Designing a nanobody against a DUF3293 domain-containing protein

The target, from a DUF3293 domain-containing protein: MREITEELWEEYLTARLDVLLPQGDRVELRDCGTEYFGARSAVVLTAWNPMGEEVDLEENERKNAELAMDLAALSVDFLPCIGSSADTSYREAGFIAFDLDEELAIGLLRKYRQLGYYFALGRTIECRLSDSDEKREVKEISTR

The starting nanobody: EVQLVESGGGLVQAGGSLRLSCVASGITVSYAVLAWYRQPPGNERDWVATIPGDTKNYADSVKGRFTVSRDNAKNTLYLQMNSLEPEDTATYYCWDFFRDIWGQGTLVTVSS

Computed backbone of the complex, before any changes:
């Protein structure tokens, strides 16, 4: 809570989440929801910038490659995803993982020391914190 | 600084094979999400193949004929093209998903 200001929440709740499709196209998650991918639920997570602290691009890429290997070792499908600020001045690479068990997702967030993640169920997307029960619905997709 | 450079294009007879290379600098191929696209003469760019992590995805028109791979020691992405057809004639491009950058392209011409 104290590290997560209302301004930071606004960043999380207005972020763009671009998913790279297997056929090479992109879709923004707020525009489509999980049923577009043939899934009930999805988790968007990253290994970039642990604890929200900026690190080298090369180290971020290395950690994301480790995360991708961890996801590949699980029995779920996943795709590349970019989270970006509303003005596109900041971007983080990550992944969307389909029908991933929440306990496994939280384990990955702890391994990579991440503050939060997105949870999508049908047309509902929530931003959730890894170390508390705090969560907020992404408002711009709620009318889907 | 960050560059993708394609090579290996050329003229080939239908039924033949070519291997395209995309040499990266300023990015590490083993960590990247990379793709091959192609642009037939006078047409838009079409997706060919993507390699996110260890997963490989292909357009239906090339599935079974084309194979994407990485050589991490050479920091290079490859596209192996077999059983080439005249409709495969295009300029082939390498693309990095995160940085949204393209190489300059390499021309493949398949004659009948």

The site combined a helix bearing target E61, R62 and A65 with strands presenting hydrophobic L20, P80 and I82 and basic R26. Binder Y31 lay against the helix, while W95, F97 and F98 in CDR3 covered the strands. Binder R99 and D100 formed salt bridges with target E61 and R26, respectively, and framework Y37 and W47 met the target around G24.

Numbering is sequential along each chain and follows no antibody scheme. All structures and binding outcomes were computed, not measured. Each step edited the parent sequence, meaning the best design so far.

With Y31R and N57Y in the first variant, the parent sequence was predicted to remain the better binder. Binder Y31 had rested on target E61, R62 and A65, and binder N57 on target P22. The variant had no reliable pose, so no new contacts could explain the loss.

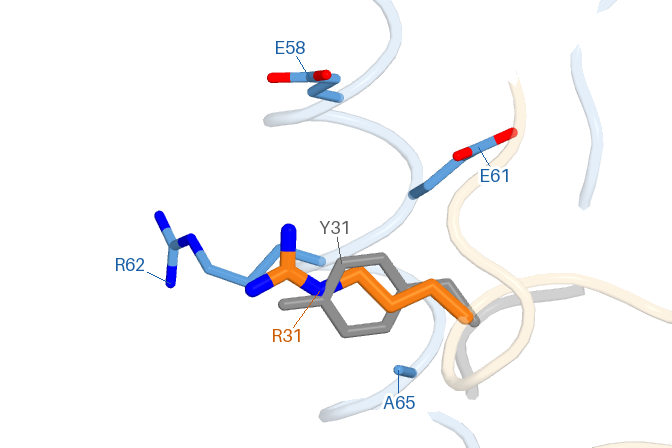
Binder Y31R is shown with the old side chain gray, the new one orange, and target E58, E61, R62 and A65 blue. Here and below, any dashes link polar atoms that lie close in one sampled model; the discussion ignores those that don't recur across predictions.

Next came G53F in CDR2. It helped predicted binding. Glycine had made no lasting contact, whereas phenylalanine reached target A65, A68 and F95, probably burying nonpolar surface between helix and strand. This variant became the parent sequence.

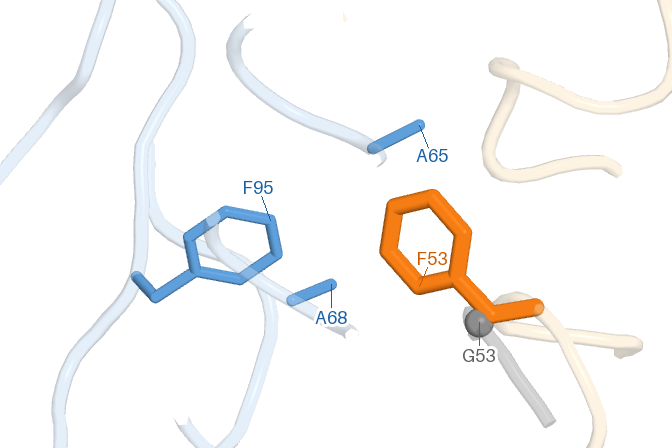
Binder G53F is shown with target A65, A68 and F95.

Set against the parent sequence, the F98L and D100R variant bound far more weakly in the prediction. Binder F98 had touched target I82 and A93, and binder D100 had paired with target R26. The variant could not be placed reliably; a lost ring and repulsion between arginines were both plausible causes.

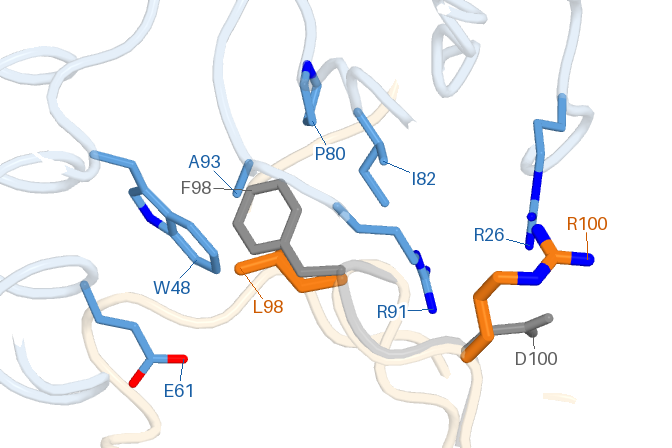
Binder F98L and D100R are laid onto the earlier pose beside target R26, I82, R91 and A93.

Y31R and F53G in the binder were expected to lower affinity sharply. Glycine removed the ring that had covered target A65, A68 and F95, and no dependable pose emerged. This was the starting sequence with only Y31R, suggesting that arginine alone suited that background poorly.

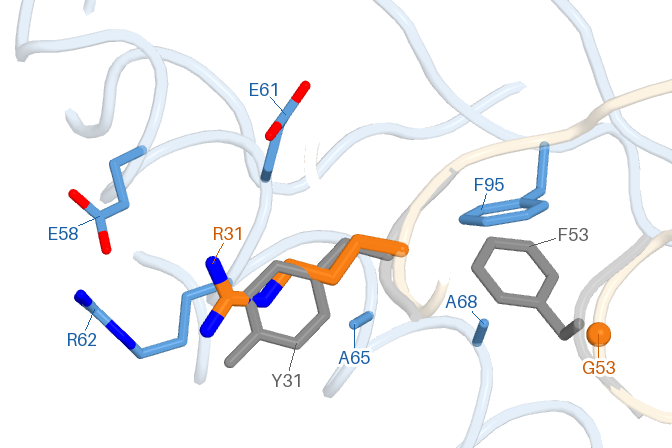
Binder Y31R and F53G appear with target E58, E61, A65, A68 and F95.

With Y31R, F53L and K56I, the modelled association seemed to deteriorate. Binder R31 gained a salt bridge to target E58 and binder L53 kept target A68 and F95, but neither reached target A65. Binder position 56 stayed unengaged. The new charge pair apparently did not offset the reduced packing.

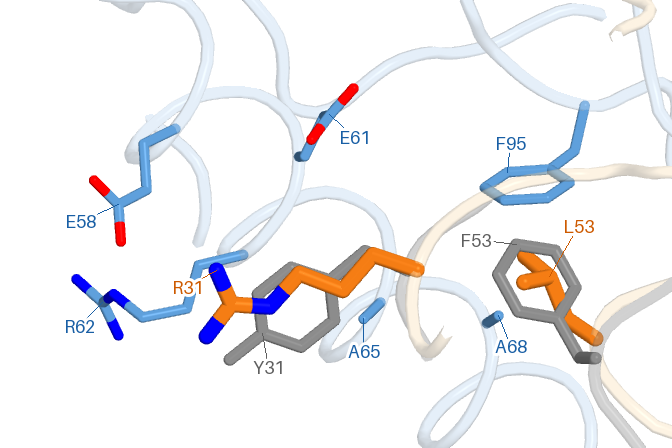
Binder Y31R and F53L appear with target E58, A65, A68 and F95.

When P52F was introduced, predicted binding improved. Proline had only grazed target P80, while phenylalanine lay against target F78, P80 and F95, taking over the F95 contact from binder F53. The larger ring probably covered this hydrophobic patch more fully, and the edit was kept.

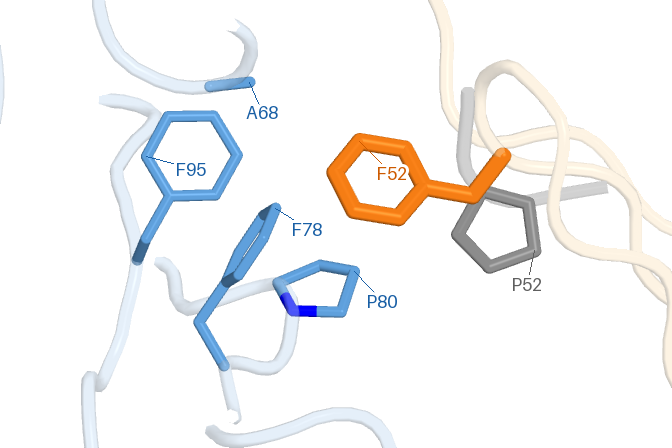
Binder P52F is shown with target F78, P80 and F95.

Against a variant carrying F53R, F97W and F98K, the parent sequence was predicted to be much the better binder. The three phenylalanines had covered largely nonpolar surface, including target A68, L20 and I82. Two charges and a bulkier ring may have fitted badly there, but without a trustworthy pose the cause stayed open.

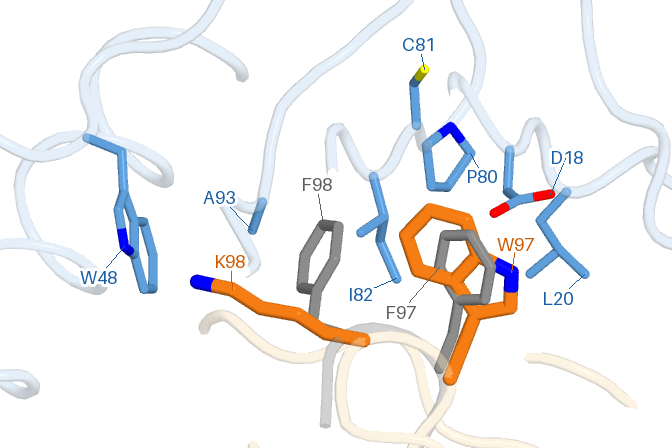
Binder F97W and F98K are laid onto the earlier pose beside target L20, P80, I82 and A93.

The next step paired F53R with F97K. It hurt predicted binding badly. Binder F53 had touched target A65 and A68, and binder F97 had nestled among target L20, R26, P80, C81 and I82. No convincing pose remained, perhaps because burying positive charges there was costly.

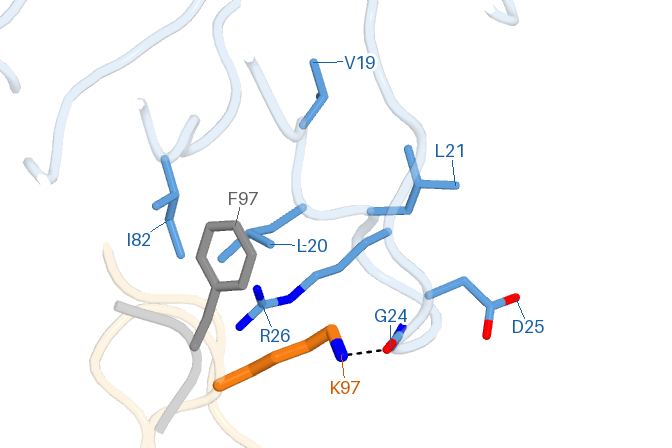
Binder F97K is shown with target L20, R26 and I82.

Compared with the parent sequence, the T50V, F52M and F98E variant was computed to bind far more weakly. Binder T50 had merely brushed target L20, but both replaced rings had pressed against target P80 and its neighbours. The variant's placement was uncertain; lost aromatic packing and an acid facing nonpolar surface could each have contributed.

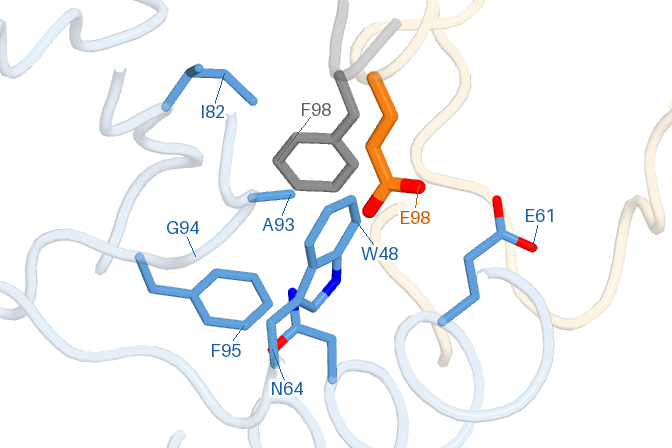
Binder F98E is shown with target I82, A93 and F95.

T28N, Y31F and F53V were expected to leave affinity about intact. Binder F31 and V53 kept their predecessors' helix contacts, suggesting that neither the hydroxyl at 31 nor a ring at 53 was essential here. Binder position 28 lost a glancing contact with target E61, and binder F98 traded target P80 for W48, R91 and E92. The parent sequence stayed.

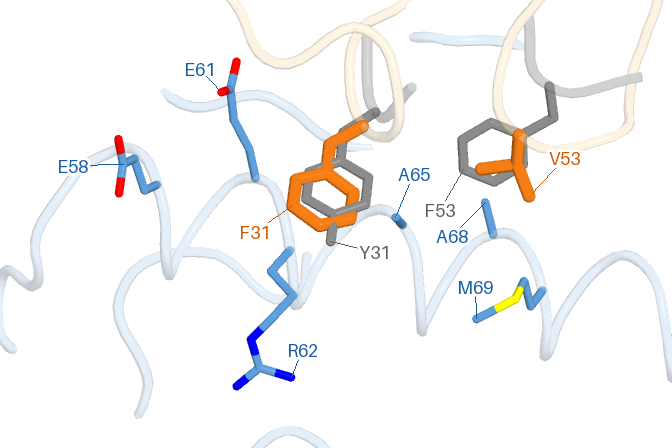
Binder Y31F and F53V appear with target E61, R62, A65 and A68.

With Y31R and N57Y tried again, the modelled association seemed to improve, and both were carried forward. Binder R31 preserved the helix contacts and added a salt bridge to target E58, while binder Y57 reached target L79 as well as P22. Target F95 passed back from binder F52 to F53. The same pair had lost in the first step, so those two rings, acquired since, probably steadied a pose in which it could contribute.

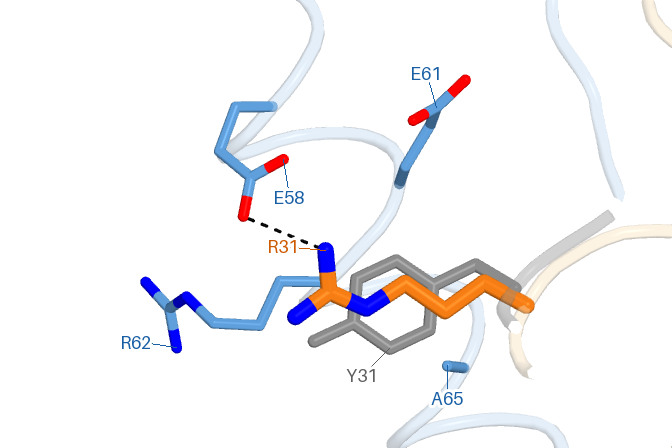
Binder Y31R is shown with target E58, E61, R62 and A65.

When F98I was introduced, predicted binding declined. Isoleucine kept target A93 and the backbone hydrogen bond to target R91, but exchanged target P80, I82 and F95 for W48. Binder R31 also lost its salt bridge. Hydrophobicity alone seemed insufficient where a broad, flat ring had fitted.

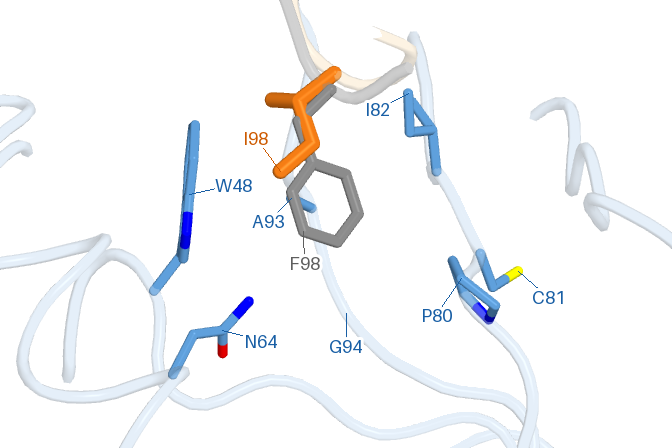
Binder F98I is shown with target W48, P80, I82 and A93.

F52I, F97P and D100Y left the parent sequence the far better predicted binder. They removed the rings on either side of target P80 and the acid paired with target R26, and proline may also have distorted CDR3. No reliable pose was found, and the effects could not be separated.

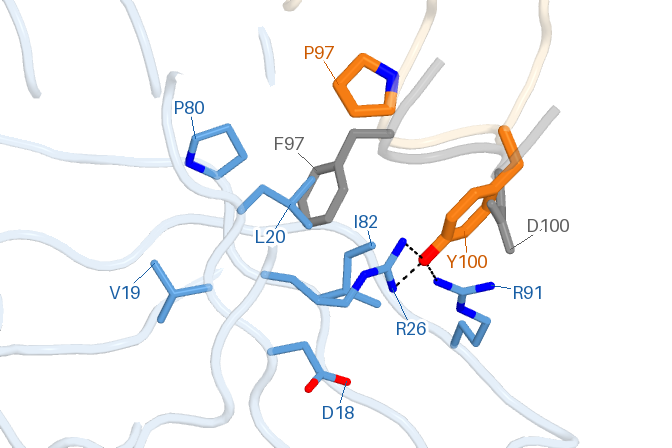
Binder F97P and D100Y appear with target L20, R26, P80 and I82.

Then came R31N, Y57V and F97M. They greatly hurt predicted binding. The binder gave up the charge facing target E58, the ring on target P22 and L79, and the ring between target L20 and I82. Any of these could have mattered, and the variant's pose was unresolved.

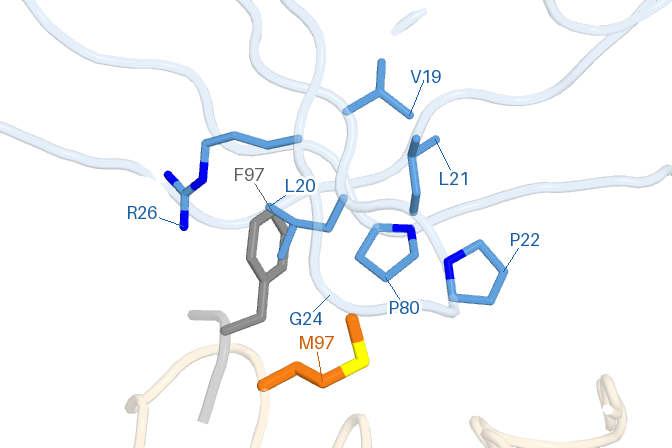
Binder F97M is shown with target L20, R26 and P80.

Relative to the parent sequence, the R31D and D100L variant was predicted to bind much more weakly. The original residues had formed salt bridges with target E58 and R26, which neither replacement could supply. Aspartate may also have been repelled by the acidic helix, though there was no firm pose to check.

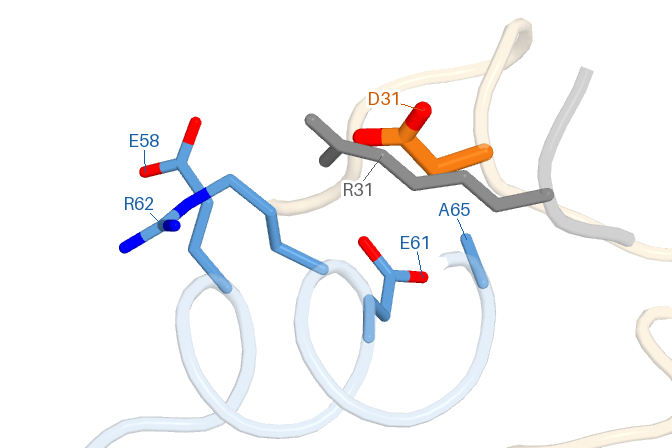
Binder R31D is shown with target E58, E61 and R62.

F53D in the binder was expected to lower affinity severely. Phenylalanine had touched target A65, A68 and F95; aspartate kept only A68, and binder F98 also lost target P80 and F95. Since valine had been tolerated earlier, charge on a nonpolar patch was a likelier problem than size alone.

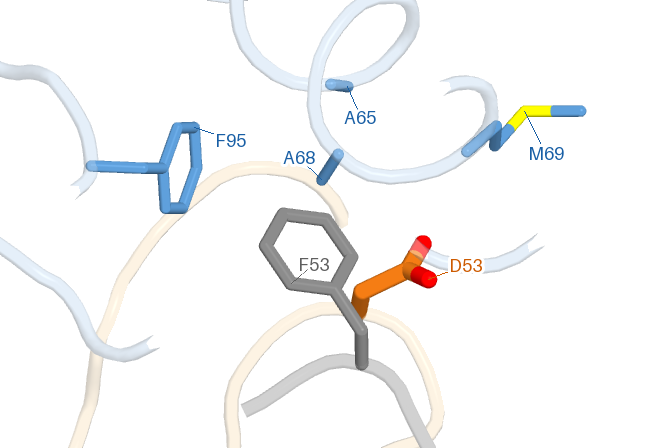
Binder F53D is shown with target A65, A68 and F95.

With Y58E, F98Y and R99K, the modelled association seemed to improve, and all three were kept. Binder Y98 lost target F95 but retained P80, I82, A93 and the backbone bond to R91. It added a hydrogen bond to the backbone of target G94, presumably through its hydroxyl. Binder K99 preserved the salt bridge with target E61 while losing target L57, and binder position 58 made no stable contact either way. The new hydrogen bond was a plausible cause, but no variant isolated it.

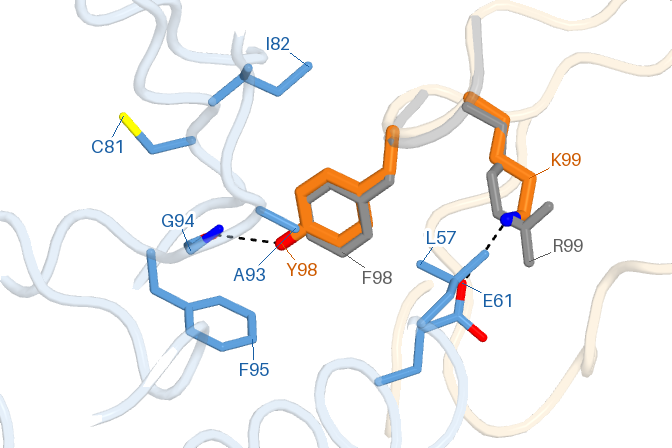
Binder F98Y and R99K appear with target L57, E61, I82, A93 and G94.

The best design overall carried Y31R, P52F, G53F, N57Y, Y58E, F98Y and R99K. It had a confidently modelled interface and was predicted to bind far better than the start.

Its sequence: EVQLVESGGGLVQAGGSLRLSCVASGITVSRAVLAWYRQPPGNERDWVATIFFDTKYEADSVKGRFTVSRDNAKNTLYLQMNSLEPEDTATYYCWDFYKDIWGQGTLVTVSS

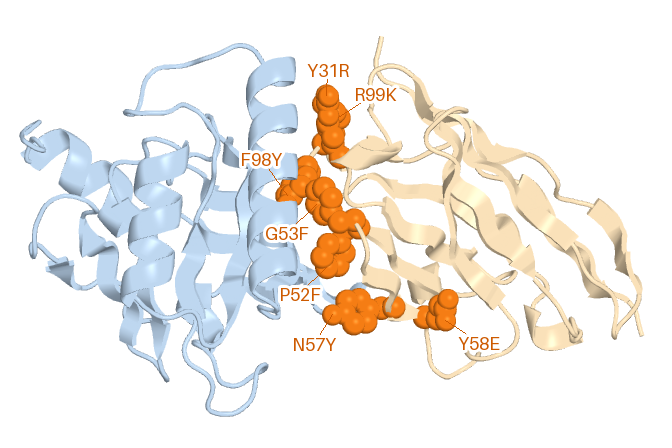
The final complex shows the target in pale blue and the binder in pale orange, with side chains changed from the start as orange spheres.

For this target, the predictions favored an aromatic centre flanked by complementary charges. On the strands, they favored phenylalanine at binder 52 and 97, and phenylalanine or tyrosine at 98. Between helix and strand, binder 53 called for a hydrophobic side chain. Around these, they favored positive residues at binder 31 and 99 facing target E58 and E61, an acid at binder 100 facing target R26, and tyrosine at binder 57. Binder R31 and Y57 helped as a pair, once the CDR2 rings were present.

The predictions argued against charge on the nonpolar patches, an aliphatic residue at binder 98, and an acid at binder 31. Every variant replacing binder F97 or D100 fared far worse, although those edits, like R31D, always came with others.